# Shaping a nanobody around a phenylalanine loop

A phenylalanine flanked by two glycines marks this site on a CBM20 domain-containing protein from Verrucomicrobiota. The binder is a nanobody, and both chains are numbered sequentially rather than by an antibody scheme.

Target: MKKTTTKITKAASSSSRPAAARPARKAPAKKPAARTTSTKINATIDVGFGNTLYIRGEGPGLSWDRGLAMDCTADDQWTITISDAATPIVFKFLLNDTTWCAGNDYTVEPGGSTTVTPIF

Starting binder: QVQLQESGGGLVQAGGSLRLSCAASGSTFSITQMGWYRQAPGKEREFVAGIISRSKTYYADSVKGRFTISRDNDTVYLQMNSLKPEDTAVYYCAAIVIDRSLGNRRYDYWGQGTQVTVSS

Structure prediction before any mutation:
């Protein structure tokens, strides 16, 4: 008998947006580096078995309308790498792409790395 | 892509014990969350126990103190003690994988199930 494989895509949450993020008033005139950059975003939080932390925001591959699933590397460690950012990434976390974390949007500089502990 | 194979089910008298095993194969990405669900005839599938990474465990209230989940590499085990007739169900192994290619998506995989029958 064949093994049954069931894909369960967590229901994408509605296209709700948080109050418009106030990007930092850093619009530098400096030319961005033309090189490919790797920007790492990490979250330290145990959200329980069966749950997945998602990220939404402004940056390559990101949107405020649908989150990307973060990679779970330990019971309380979540990570995602964003390639080719040329301007600061603005982002926020969601539980199961449906429940927003509290507080203001986060930012990270291109090529940088940040680790945060979101509150739900 | 991921295949889950359960074993260890069977018929046992109330008060007895069984140990279920589930071996995962075929994953390109690390499987960080593995667990057990069960479904009795005419009922919805329900969570039983889960393990994140190698050590953080979670249990449904109905099985706490009687069931123990453990994991060795990509094989997860469920030790079921003090079994009751209401534990009779098909037990399914589950794995959650975050596919980091194209769009960072969550996938859930399920085994075909193994029958556990607890007689009075």
């Amino acid at each position: 008998m064949k093994k049954t494989t069931t894909k369960i895509t967590k229901a994408a949450s509605s296209s709700s947006r948080p109050a418009a993020a106030r990007p930092a008033r850093k619009a530098p005139a400096k030319k961005p580096a033309a090189r490919t950059t790797s920007t790492k975003i990490n979250a330290t939080i145990d959200v329980g078995f069966g749950n997945t932390l998602y990220i939404r925001g402004e940056g390559p591959g990101l949107s405020w309308d649908r989150g990307l699933a973060m990679d779970c590397t330990a019971d309380d460690q979540w990570t995602i790498t964003i390639s080719d950012a040329a301007t600061p990434i603005v982002f926020k976390f969601l539980l199961n792409d449906t429940t927003w974390c509290a507080g203001n949007d986060y930012t990270v500089e291109p090529g940088g790395s940040t680790t945060v502990t979101p509150i739900f | 892509q991921v295949q889950l194979q359960e074993s260890g089910g069977g018929l046992v008298q109330a008060g007895g014990s069984l140990r279920l095993s589930c071996a995962a194969s075929g994953s390109t990405f690390s499987i960080t969350q593995m667990g057990w669900y069960r479904q009795a005839p005419g009922k919805e599938r329900e969570f039983v126990a889960g393990i994140i990474s190698r050590s953080k465990t979670y249990y449904a209230d109905s099985v706490k103190g009687r069931f123990t989940i453990s994991r060795d590499n990509d094989t997860v085990y469920l030790q079921m003690n003090s079994l009751k007739p209401e534990d009779t169900a098909v037990y399914y192994c589950a794995a959650i994988v975050i596919d980091r290619s194209l769009g960072n998506r969550r996938y859930d995989y399920w085994g075909q199930g193994t029958q556990v029958t607890v007689s009075s």

All structures and binding effects here are computed, not measured.

At the start, binder Q33, Y37, F47, I52 and Y58 surround that phenylalanine, target F49, while CDR3 reaches across target L68 to D71. Each design makes replacements in the parent, the best binder so far.

## G to Y at position 50 and Y to Q at position 107

Do these replacements weaken or strengthen the binder's grip? They are predicted to weaken it greatly, and no reliable pose emerges. Binder G50 in CDR2 grazes target F49, while Y107 makes no steady contact. A tyrosine may fill space that F49 needs, though the two effects cannot be separated.

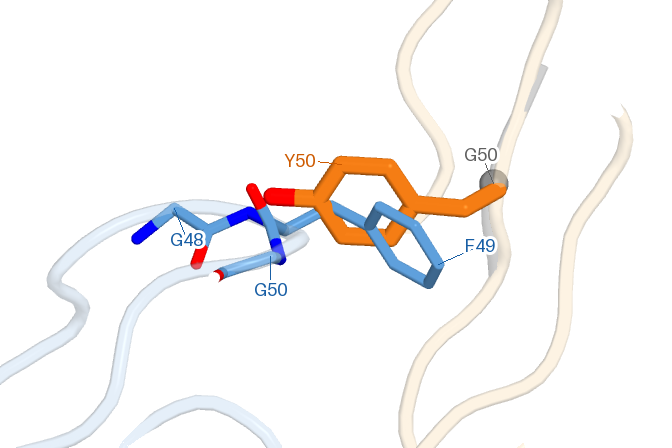
G to Y at position 50, laid onto the parent's pose near target F49, with the old side chain gray, the new orange and target residues blue. Dashes in these pictures mark polar contacts in a single prediction; the text follows the consensus of the predictions, so the two can differ.

## Q to V at position 33 and I to K at position 98

Can this pair be regarded as beneficial? No, it is predicted to be highly detrimental, leaving placement uncertain. Binder Q33 rests on target F49 and hydrogen-bonds to the backbone of target G50 and N51, which valine's side chain cannot do. Lysine puts a charge where binder I98 meets target A69 and M70.

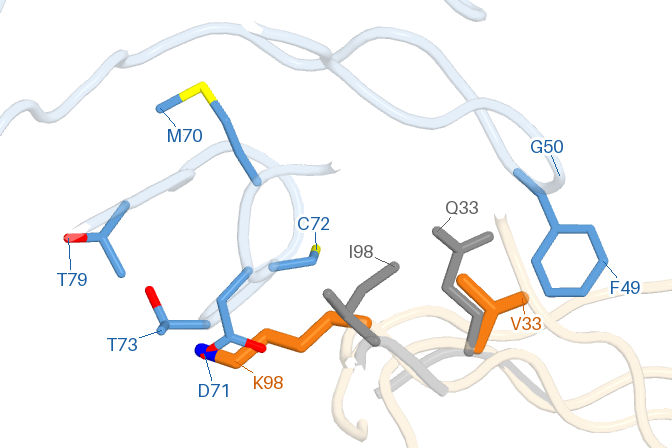
Q to V at position 33 and I to K at position 98, overlaid on the parent's pose near target F49 and M70.

## Y to G at position 107, D to E at 108 and Y to W at 109

Does this design bind less or more avidly than the parent? Less avidly, the model predicts. None of these CDR3 positions steadily touches the target before or after, yet binder N104 loses target L68. The replacements may shift the loop indirectly.

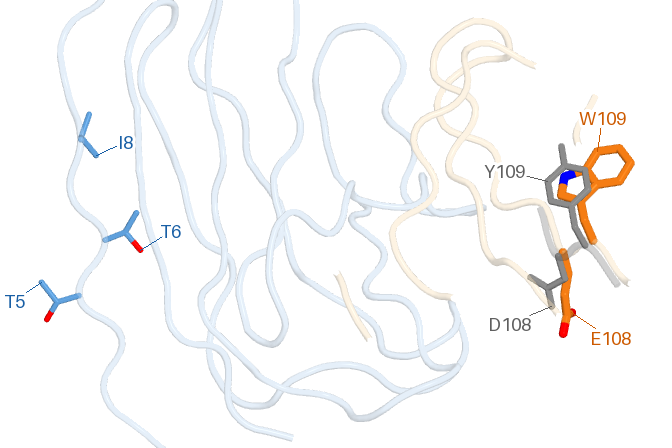
D to E at position 108 and Y to W at 109, with target T5, T6 and I8.

## M to D at position 34, I to H at 96 and D to Y at 108

Would these replacements help or hurt? They are expected to hurt badly, and the binder finds no dependable pose. Binder I96 lies against target G50, M34 skims F49, and D108 has no steady partner. Position 34 usually faces a nanobody's core, where aspartate could disturb folding.

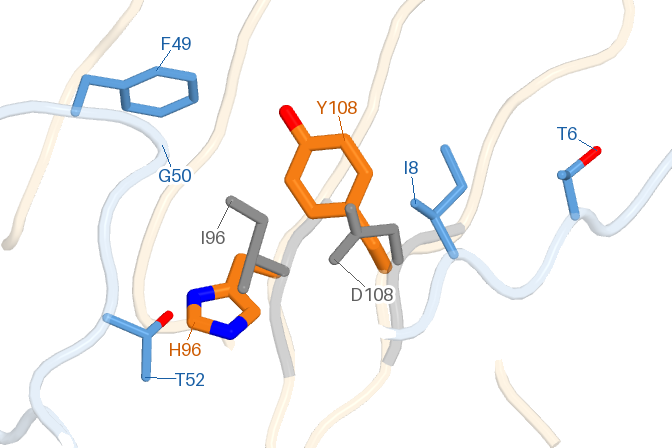
I to H at position 96 and D to Y at 108, overlaid on the parent's pose near target F49 and G50.

## G to L at position 35, Y to L at 58 and I to Y at 98

Is the grip weaker or stronger here? It is predicted to be far weaker, with no trustworthy pose. Leucine cannot reproduce binder Y58's hydrogen bond to target D46. Added bulk at position 35, beside target F49, or at 98, against A69 and M70, could also interfere.

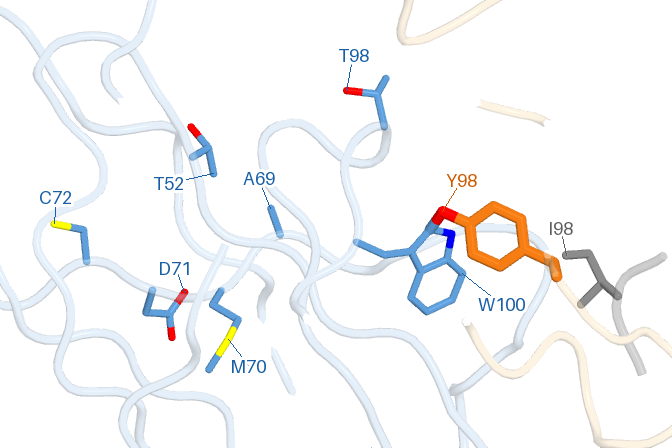
I to Y at position 98, with target A69, M70 and D71.

## I to V at position 52 and R to K at position 100

Are these conservative replacements beneficial? No, they are computed to be detrimental. Lysine preserves binder R100's salt bridge to target D71. The shorter valine keeps target F49 but loses D75, although binder S55 and K56 gain hydrogen bonds to that aspartate. Reduced reach at position 52 may contribute.

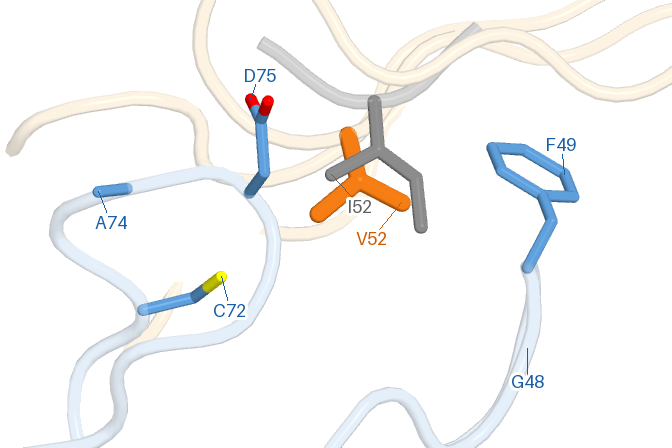
I to V at position 52, with target F49 and D75.

## I to N at position 96 and D to N at position 108

Does this variant bind less or more avidly? Much less avidly in the prediction, which settles on no pose. Binder D108 has no steady contact to lose, so suspicion falls on I96, whose hydrocarbon may cover target G50 better than a polar amide can.

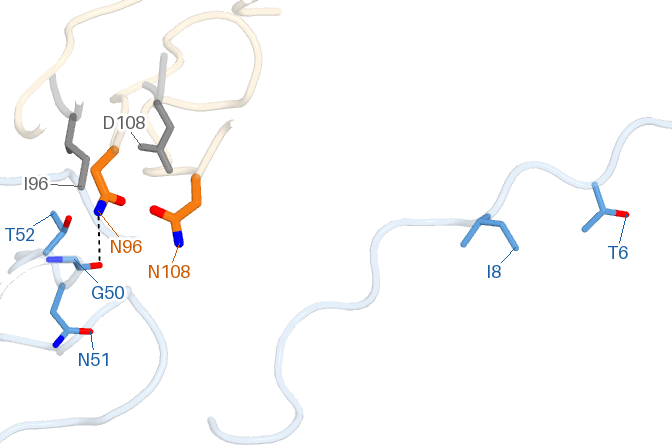
I to N at position 96 and D to N at 108, with target G50, N51 and T52.

## Y to P at position 58 and R to Y at position 106

Would this pair help or hurt the interaction? It is predicted to hurt severely, leaving the pose unresolved. Proline removes the binder ring that meets target G48 and F49, and may distort its strand. Tyrosine is unlikely to duplicate binder R106's hydrogen bonds to target T52 and the G50 backbone.

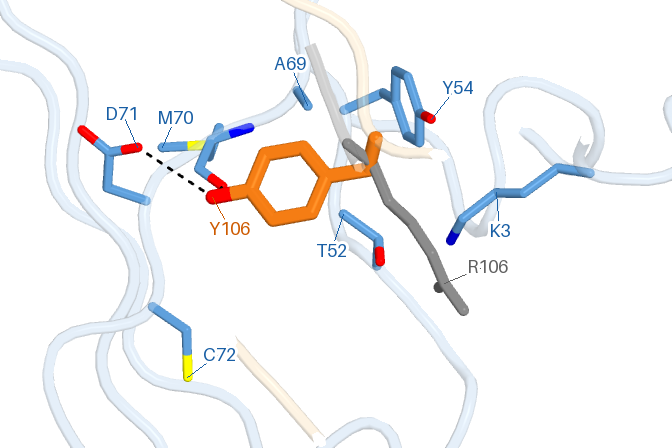
R to Y at position 106, with target T52, Y54 and A69.

## G to K at position 35, G to Y at 50 and I to L at 96

Does this combination loosen or tighten the grip? The modelled grip loosens drastically, with no credible placement. Both binder glycines border target F49, so large side chains plausibly crowd it out. Leucine may also fit target G50 differently from isoleucine.

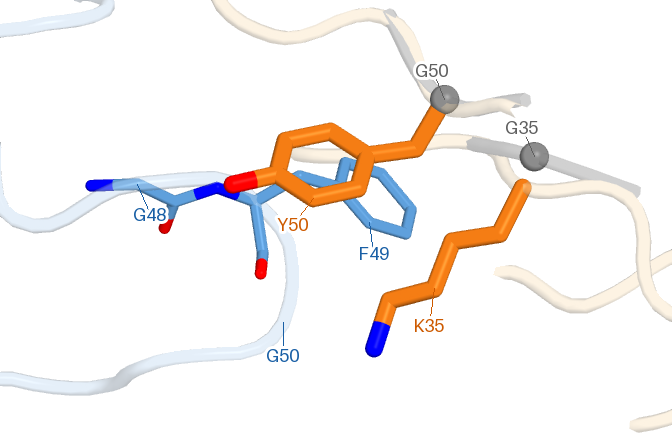
G to K at position 35 and G to Y at 50, overlaid on the parent's pose around target F49.

## R to N at position 105 and Y to T at position 109

Do these replacements benefit engagement? No, they are predicted to harm it greatly. Binder R105 only brushes target A69, whereas asparagine contacts L68 and A69 and bonds to the A69 backbone. Position 109 stays uninvolved. Elsewhere, binder R100 trades packing on target D71 for I80, Y37 loses F49, and I98 loses A69. Those losses may outweigh the gains.

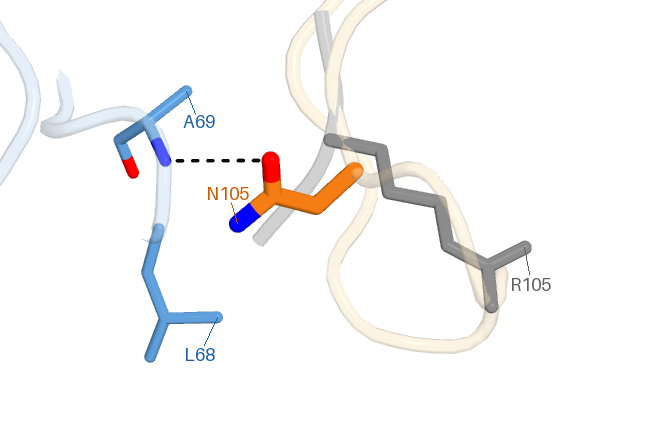
R to N at position 105, with target L68 and A69.

## S to G at position 53 and Y to E at position 107

Is binding less or more avid than the parent's? More avid, by prediction, and this design becomes the parent. Binder position 53 only grazes the target before and after, and 107 has no steady contact. However, binder I52 gains target G48, and the backbones of R54 and S55 bond to target D75. Glycine's flexibility may let CDR2 settle closer, though neither replacement is tested alone.

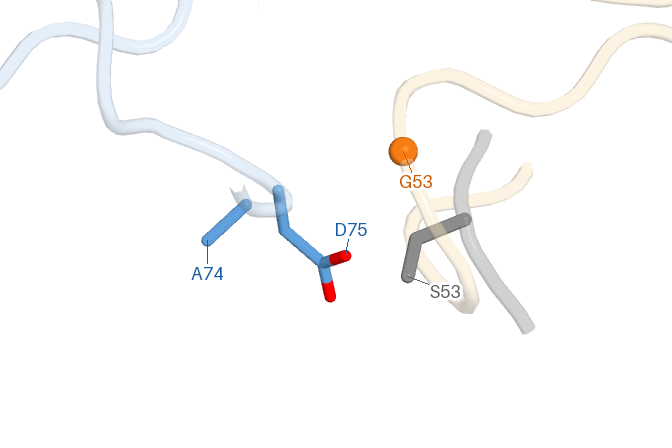
S to G at position 53, with target A74 and D75.

## Y to W at position 58, G to I at 103 and D to Q at 108

Would this trio help or hurt? It is expected to hurt greatly, and no convincing pose appears. Tryptophan is aromatic but lacks the hydroxyl that binder Y58 offers target D46. Isoleucine may strain CDR3 where G103 skims target L68, while binder D108 has no steady contact.

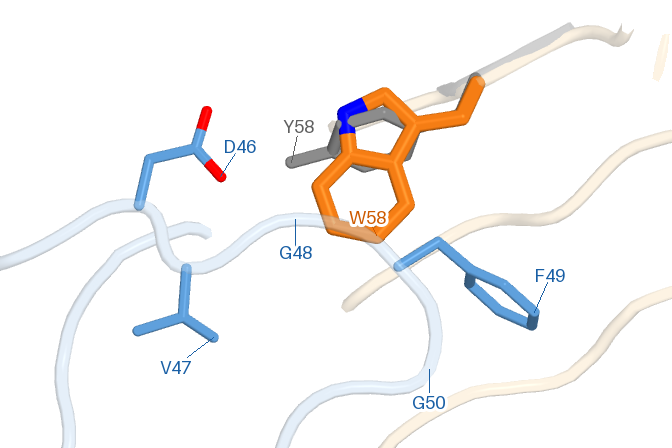
Y to W at position 58, overlaid on the parent's pose near target D46, G48 and F49.

## I to M at position 52 and S to H at position 55

Do these replacements weaken or strengthen the grip? They are predicted to strengthen it, and both carry forward. Binder position 52 trades target G48 and F49 for C72 and W78, hydrophobic partners that may suit methionine's flexible reach. Histidine loses serine's side-chain bond to target D75 but keeps the backbone bond, and binder Y58 gains packing on target D46.

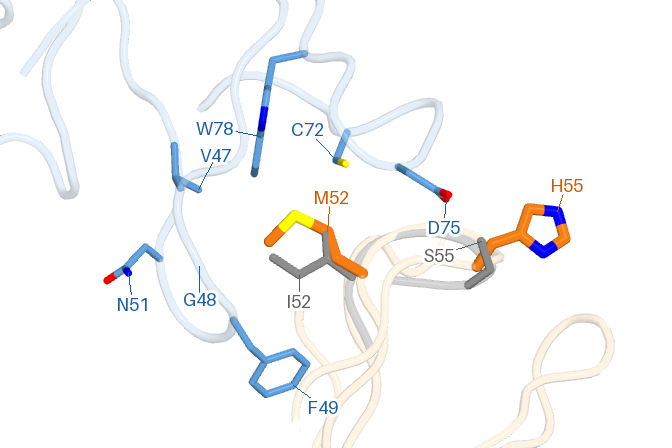
I to M at position 52 and S to H at 55, with target C72, D75 and W78.

## R to E at position 106 and E to Y at position 107

Can this pair be considered beneficial? No, the computed effect is detrimental. Binder E106 bonds to target T52 and Y54 but loses arginine's bond to the G50 backbone, perhaps because glutamate cannot donate to a carbonyl. Binder I98 also loses target M70. New contacts, including binder Y107 with target K2, apparently do not compensate.

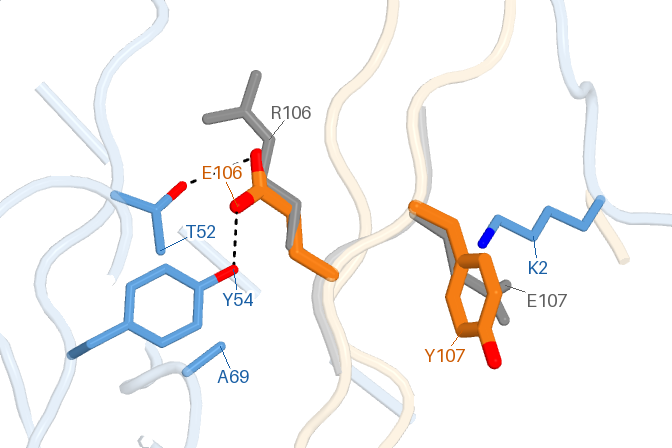
R to E at position 106 and E to Y at 107, with the parent laid onto the new pose near target K2, T52 and Y54.

## S to R at position 30, T to S at 32 and E to Y at 107

Does this design bind less or more avidly? More avidly, the model predicts, making it the new parent. In the binder's CDR1, R30 newly brushes target C72 and T73, while S32 touches C72 more lightly than threonine does. The restored Y107 has no steady partner, and binder M52 gains target G48. These small shifts do not clearly explain the gain.

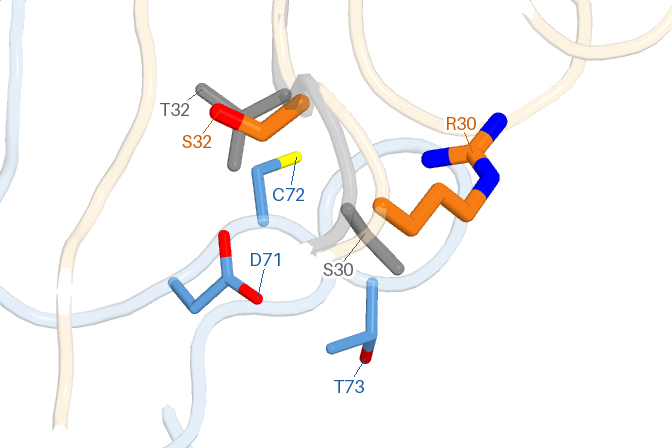
S to R at position 30 and T to S at 32, with target D71, C72 and T73.

## M to H at position 52 and Y to G at position 58

Would these replacements help or hurt? They are predicted to hurt badly, leaving no reliable pose. A polar ring replaces the binder methionine lying against target G48, C72 and W78, while glycine removes the tyrosine side chain that meets target D46, G48 and F49.

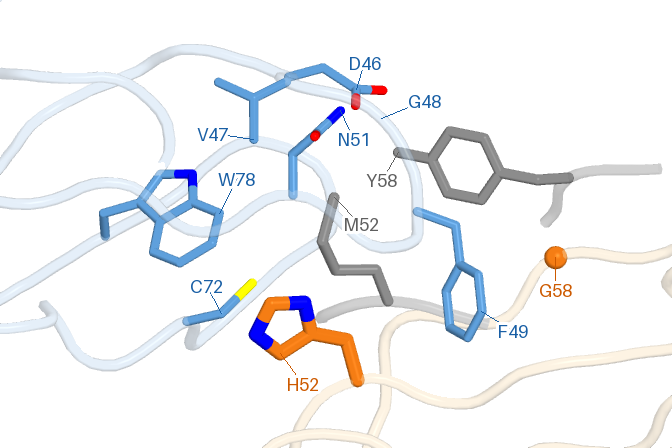
M to H at position 52 and Y to G at 58, with target D46, F49, C72 and W78.

## What this target asks of a binder

The best design carries R30, S32, M52, G53 and H55, with Y107 restored. It has a confidently modelled interface and is predicted to bind far better than the start.

Final binder: QVQLQESGGGLVQAGGSLRLSCAASGSTFRISQMGWYRQAPGKEREFVAGIMGRHKTYYADSVKGRFTISRDNDTVYLQMNSLKPEDTAVYYCAAIVIDRSLGNRRYDYWGQGTQVTVSS

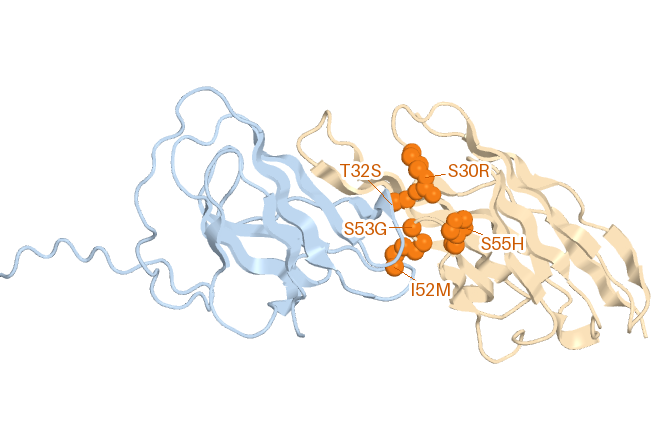
The final complex, with the target pale blue, the binder pale orange and side chains that differ from the start as orange spheres.

Because replacements always come in groups, preferences at single positions remain inferences. The predictions favor enclosing target F49 with binder Q33, Y37, F47 and Y58, with glycines at 35 and 50 leaving it room. Tyrosine at 58 also bonds to target D46, while Q33 and R106 supply hydrogen bonds to the loop's backbone.

In CDR2, they favor a flexible hydrophobic residue at 52 reaching target C72 and W78, backbone bonds to D75, and a positive K56 beside target D46 and D76. In CDR3, they favor isoleucines at 96 and 98 against target G50 and A69 to D71, with N104 bonding to the A69 backbone.

They disfavor crowding F49, making those hydrophobic contacts polar, or giving up bonds to the target loop's backbone. Even the base of CDR3, which has little direct contact, calls for caution.